User: My target is a DUF2325 domain-containing protein from Desulfurella: MCVLVVGGMDRLEDDYIKVANKMGIKLKVFTKRVTDFSSKIGEVDALIVFTNKVSHPAKNQVAKFSKKTNKPVFLCHSCGICSLKNALKELKDSIEPKR

My starting binder is a nanobody: QVQLVESGGGSVQAGGSLRLSCVASGDISRIYVVGWFRQAPGKEREGVAALLTRSGKTYYADSVKGRFTVSLDNAKNTVYLQMNSLKPEDTALYYCAARGFILDYDKLNPDYDYWGQGTQVTVSA

This is the structural model for those sequences.
């Protein structure tokens, strides 16, 4: 499963990716403004948006992209490592088929 | 487009049971969460139960825990709400709802993408 993270803390990017890898999730992280959003996310299964640390334009673009591509967006209002781990668990429960 | 059609409502004495059904049709492959909501006269719509369609994980309002069970039959594209030990305060119009786009932790928030027309449940003392 490949997940795109929009927002969050730049200094935690490597830690976000490490936590996701331990869960078998390939993570792409955009902690800064993303202006070329659609060209970079065509291959992901889902998105996570850290709503407490994201620009309003980026949040709106993610919602529009989700509807056009049938890719779900999980909204998370806290951007720490534990918050990401919990968001990834909820996202897997929501979108992954049972084995 | 997704369409949701509820059935199974009716009148029952307190302590009785009912099972509601919600049949989903249309573009249902992208539905990730199905929920049951209810609205009593003069009150706001409230979340009752929800189910994640892929994992089967369930969520319940505190007021119905242990009494209500949500389940899914993928072969029939039907979600059920088994309501046991019914009380007069369970009297409401019950709605089936579904999410396919925006997800979050609060499965019982009524911000859902698709809604059924509702089925009436009346519980007499």
């Amino acid at each position: 499963m490949c997940v795109l993270v929009v927002g969050g803390m730049d200094r935690l990017e490597d830690d976000y990716i490490k936590v996701a890898n331990k869960m078998g999730i390939k993570l792409k992280v955009f902690t800064k403004r993303v202006t070329d959003f659609s060209s970079k996310i065509g291959e992901v299964d889902a998105l996570i948006v850290f709503t407490n640390k994201v620009s309003h334009p980026a949040k709106n673009q993610v919602a529009k992209f989700s509807k056009k591509t049938n890719k779900p967006v999980f909204l998370c209002h806290s951007c720490g490592i534990c918050s990401l781990k919990n968001a990834l668990k909820e996202l897997k429960d929501s979108i992954e088929p049972k084995r | 487009q997704v369409q949701l059609v509820e059935s199974g409502g009716g009148s029952v004495q307190a302590g009785g049971s009912l099972r509601l059904s919600c049949v989903a049709s249309g573009d249902i492959s992208r539905i990730y969460v199905v929920g049951w909501f209810r609205q009593a006269p003069g009150k706001e719509r409230e979340g009752v139960a929800a189910l994640l369609t892929r994992s089967g994980k369930t969520y319940y309002a505190d007021s119905v825990k242990g009494r209500f069970t949500v389940s899914l039959d993928n072969a029939k594209n039907t979600v059920y709400l088994q309501m046991n030990s019914l009380k007069p305060e369970d009297t409401a119009l019950y709605y089936c709802a579904a999410r396919g786009f925006i997800l979050d932790y609060d499965k019982l928030n009524p911000d859902y993408d698709y809604w059924g027309q509702g089925t009436q449940v009346t519980v007499s003392a």

Where do they meet?

Advisor: With each chain numbered sequentially, the binder's CDR3 pairs backbone to backbone with a target strand at Val73 and Leu75. CDR2 lies against the target helix bearing Glu90 and Asp93, and CDR1 reaches target Asn70, Pro72 and Ile95. All structures and outcomes here come from computation, not from measurement.

User: Does R30N/Y105F compromise recognition of the target?

Advisor: No, predicted recognition improves greatly, and this variant becomes the parent sequence. Binder Asn30 still touches target Asn70, without arginine's hydrogen bond. Binder Phe105 gives up hydrogen bonds to the target backbone at Ser83 and Ala87 but stays against Phe74, Asn86, Ala87 and Glu90. That patch may prefer a ring without a hydroxyl, though neither substitution can be credited alone.

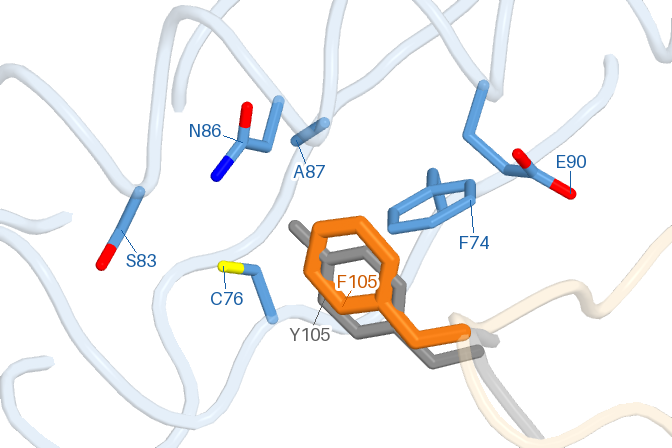
Y105F beside target Phe74, Ser83, Asn86, Ala87 and Glu90, with the old side chain gray, the new one orange and target residues blue. Only one of the repeated predictions is pictured each time, with dashes for its possible hydrogen bonds; the text goes by what most predictions agree on, which may be fewer bonds.

User: After F105I, does binding go down?

Advisor: Yes, predicted binding falls sharply. Isoleucine keeps target Phe74 and Glu90 but loses Asn86 and Ala87. New hydrogen bonds from CDR3 to target Leu75 and His77 apparently cannot replace a ring spanning strand and helix.

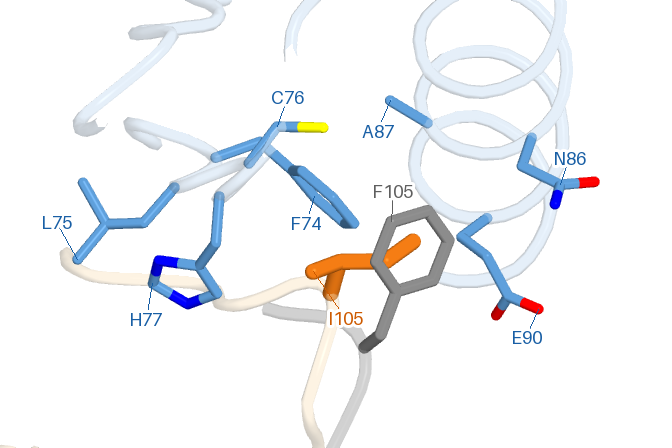
F105I beside target Phe74, Leu75, Asn86, Ala87 and Glu90.

User: Is the Y59S variant worth synthesizing for tighter binding?

Advisor: No, it is predicted to bind worse. Serine in this CDR2 position loses tyrosine's hydrogen bond to target Glu90, and binder Asn30 and Ile102 lose contact with target Asn70 and Val73, respectively. Which loss matters is unclear.

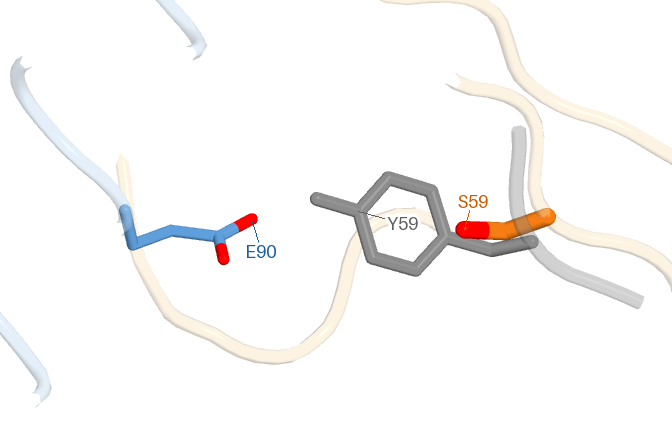
Y59S with target Glu90.

User: Classify the effect of F101I on affinity: enhancing, neutral or detrimental?

Advisor: Enhancing, by prediction, so it joins the parent sequence. This CDR3 residue keeps its backbone bond to target Val73 and still rests on Ser66 and Asn70, while trading Lys67 for Lys71. A compact branched side chain may fit better against the loop leading into the strand.

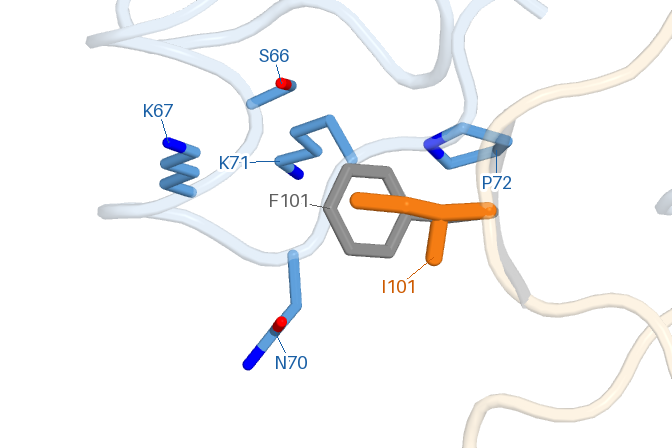
F101I beside target Ser66, Lys67, Asn70 and Lys71.

User: Tell me whether Y59T gains or loses affinity.

Advisor: Neither: predicted affinity is about level, and the parent sequence keeps Tyr59. Threonine also loses the hydrogen bond to target Glu90, so that bond alone probably does not explain serine's result.

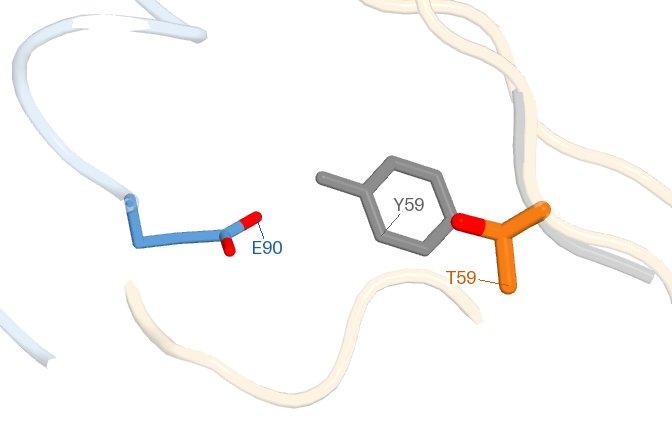
Y59T with target Glu90.

User: State how F105I alters the interaction now that the binder carries Ile101.

Advisor: The modelled interaction is diminished. Isoleucine again fails to reach target Asn86 and Ala87, which supports the inference that this position needs the ring's breadth.

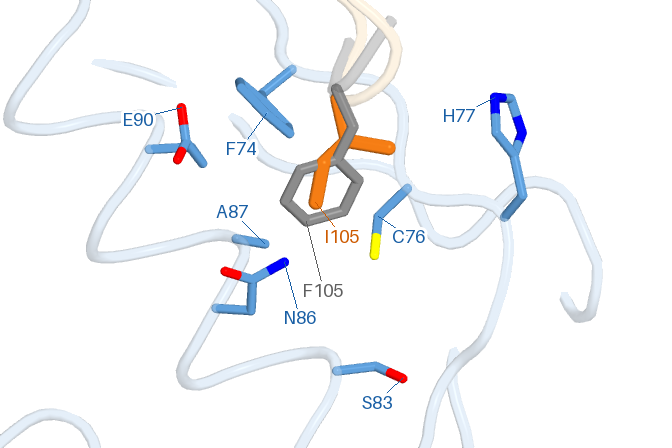
F105I near target Phe74, Asn86, Ala87 and Glu90.

User: Does S55F compromise recognition?

Advisor: Yes, predicted recognition suffers badly. Binder Ser55 in CDR2 sits against target Asp93 and hydrogen-bonds to its backbone. Phenylalanine lacks the hydroxyl and may be too bulky, but the variant cannot be placed reliably on the target.

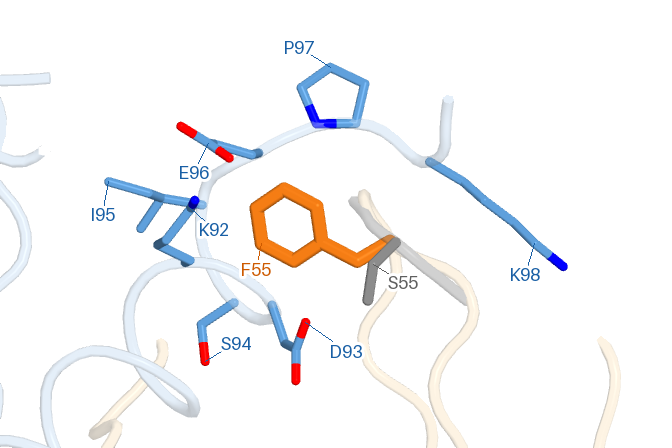
S55F laid onto the earlier design's pose, near target Asp93, Ser94 and Ile95.

User: Does binding drop with R54K/I101Y?

Advisor: Yes, computed binding drops steeply. Binder Lys54 in CDR2 preserves arginine's contacts with target Ser94, Ile95 and Lys98. Binder Tyr101 leaves target Ser66 and Lys71, touches Lys67 and hydrogen-bonds to Asn70. The ring may fit this loop poorly, but either substitution could be responsible.

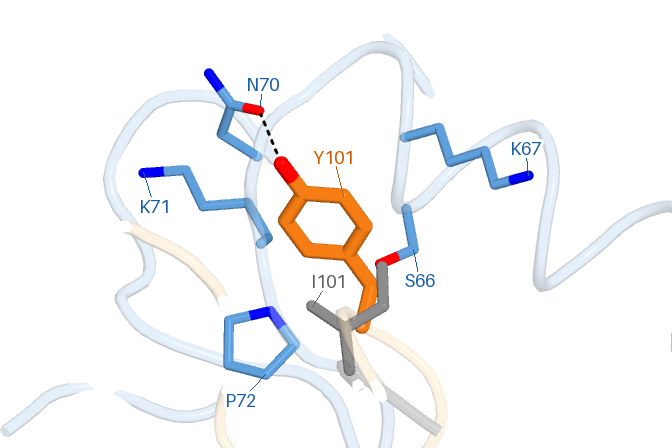
I101Y beside target Ser66, Lys67, Asn70 and Lys71.

User: Is Y32N worth making if I want tighter binding?

Advisor: No, it is expected to bind far worse. Binder Tyr32 in CDR1 lies on target Pro72 and Ile95, nonpolar surfaces that a small polar asparagine probably cannot cover. No dependable arrangement emerges for the variant.

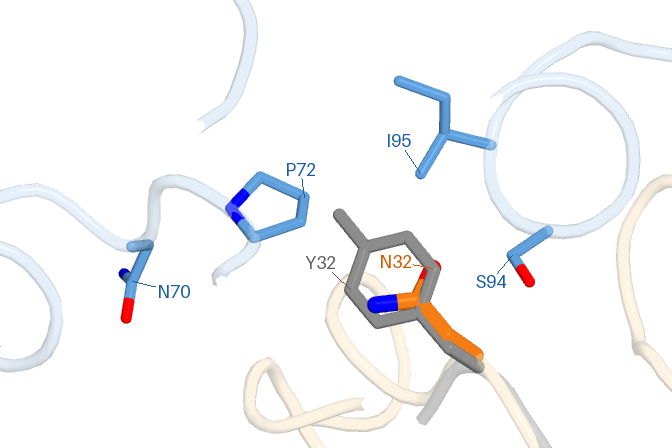
Y32N near target Pro72 and Ile95.

User: Is R54F enhancing, neutral or detrimental?

Advisor: Strongly detrimental in the prediction. Binder Arg54 rests against target Ser94 and Ile95, with a backbone bond to Lys98. A rigid ring may suit this helix end less than a flexible, charged chain, though the variant's own contacts are uncertain.

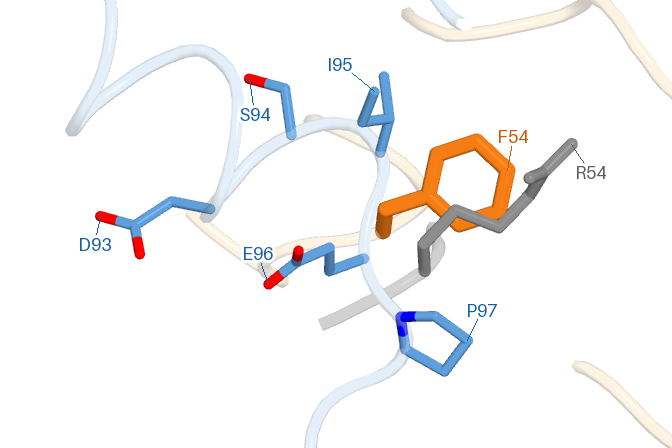
R54F near target Ser94, Ile95 and Glu96.

User: Does the L52V/L103I variant gain or lose affinity?

Advisor: It loses much of its predicted affinity, and its position on the target is unresolved. In the parent sequence, Leu52 in CDR2 touches target Asp93, while Leu103 in CDR3 covers target Phe74 and pairs with the strand. Both replacements branch closer to the backbone, which could disturb the fit, but their effects cannot be separated.

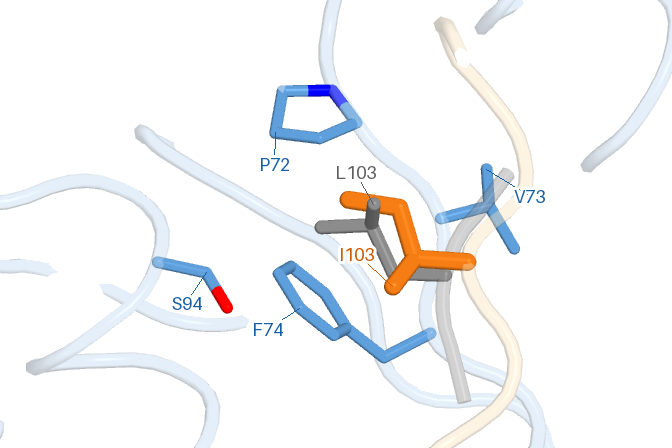
L103I near target Pro72, Val73 and Phe74.

User: How does Y59R alter the interaction?

Advisor: The predicted interaction is greatly diminished. Binder Tyr59 meets target Glu90, and arginine could in principle form a salt bridge there, yet no trustworthy complex emerges. Binder Lys57 and Lys107 already serve this acidic patch, so another long, positive side chain may be hard to accommodate.

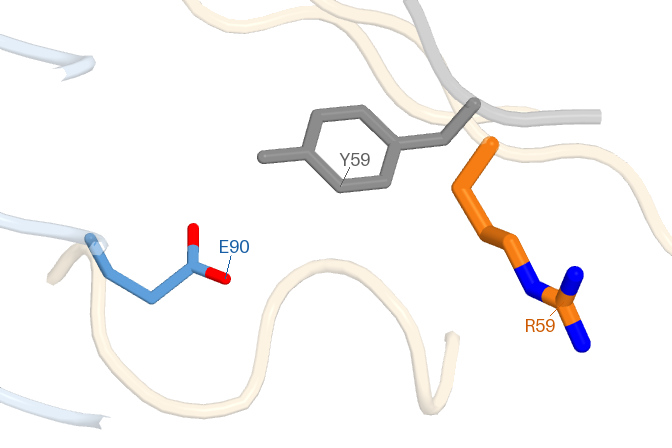
Y59R with target Glu90.

User: Is recognition compromised by D104T?

Advisor: No, predicted recognition improves, and Thr104 enters the parent sequence. Like aspartate, it only grazes target Phe74 and Leu75. However, binder Ile101 now reaches target Pro72, and binder Phe105 reaches target Cys76. Threonine favors extended backbones, so it may help indirectly by settling CDR3 along the strand.

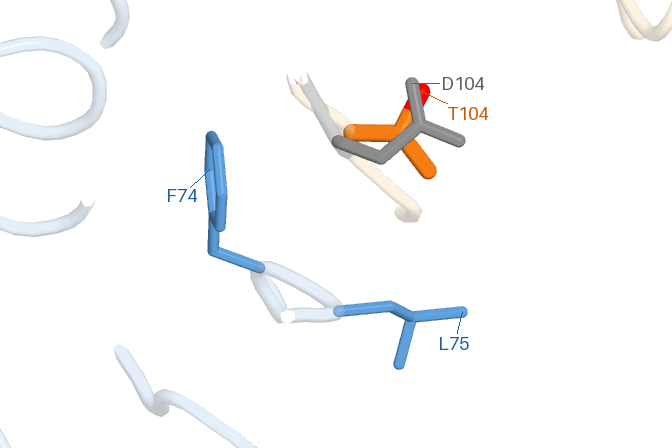
D104T beside target Phe74 and Leu75.

User: With I101Y alone, does binding go down?

Advisor: Yes, modelled binding goes down. Tyrosine keeps target Ser66 and the Val73 backbone bond, but exchanges Asn70, Lys71 and Pro72 for Lys67. As with phenylalanine, a ring seems to follow this loop less closely than isoleucine does.

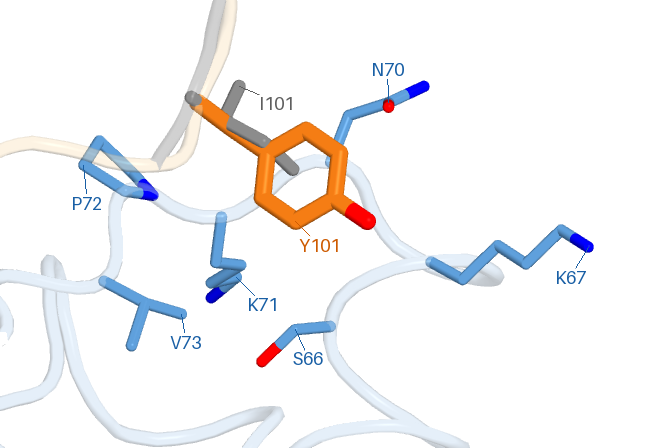
I101Y near target Ser66, Lys67, Asn70, Lys71 and Pro72.

User: Would L52F be worth synthesizing as a tighter binder?

Advisor: No, predicted binding is far weaker. The ring touches target Ser94 as well as Asp93, but target Glu90 loses its salt bridge with binder Lys57 and its packing against binder Lys107. The added bulk may displace these neighbors.

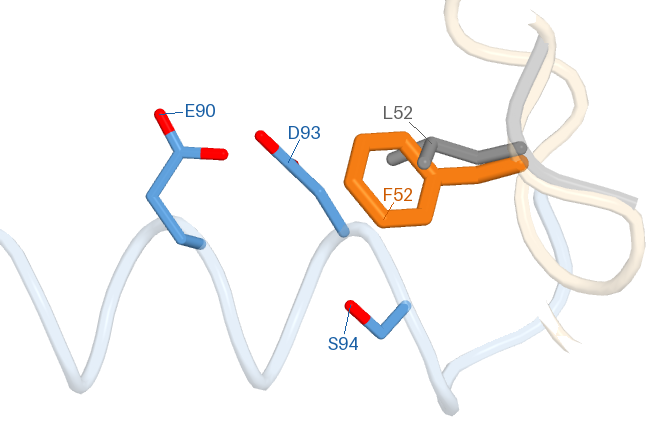
L52F beside target Glu90, Asp93 and Ser94.

User: How would you classify the effect of L103P on affinity?

Advisor: It is predicted to be severely detrimental, with no reliable placement on the target. Binder Leu103 makes backbone hydrogen bonds with target Val73 and Leu75. Proline has no amide hydrogen to donate and restricts the backbone, so it probably breaks that pairing.

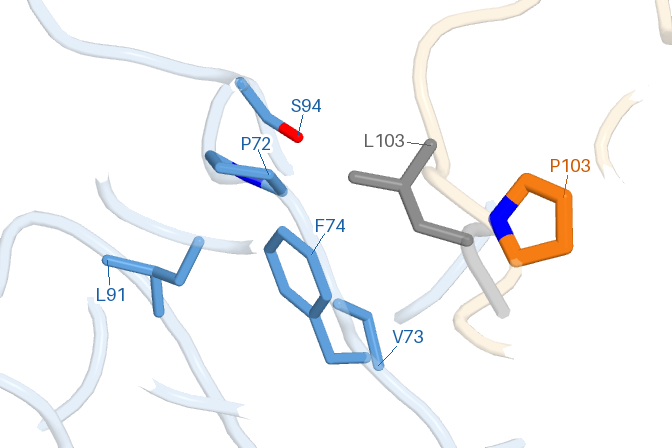
L103P near target Pro72, Val73 and Phe74.

User: Which design is best overall, and what does this target want?

Advisor: R30N/F101I/D104T/Y105F is best, with a confidently modelled interface and far better predicted binding than the start: QVQLVESGGGSVQAGGSLRLSCVASGDISNIYVVGWFRQAPGKEREGVAALLTRSGKTYYADSVKGRFTVSLDNAKNTVYLQMNSLKPEDTALYYCAARGIILTFDKLNPDYDYWGQGTQVTVSA

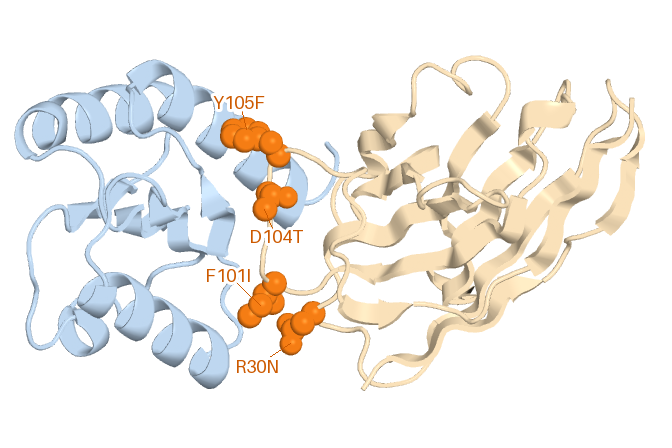
The whole final complex, with the target pale blue, the binder pale orange and side chains that differ from the start as orange spheres.

The predictions favor a CDR3 that pairs with the target strand through the backbone of binder residues 101 and 103. They prefer compact isoleucine at 101, leucine at 103, threonine over aspartate at 104, and a phenyl ring at 105 bridging target Phe74 and the helix. In CDR1, they favor an aromatic residue at 32 over target Pro72 and Ile95.

Along the acidic helix, they favor keeping the binder's medium-sized Leu52, flexible Arg54 and small, hydrogen-bonding Ser55. Binder Lys57 and Lys107 supply salt bridges, though no variant tests them, and position 59 accepts tyrosine or threonine.

In the binder, the predictions argue against bulky rings at 52, 54, 55 and 101, losing the ring at 32 or 105, serine or arginine at 59, and proline at 103.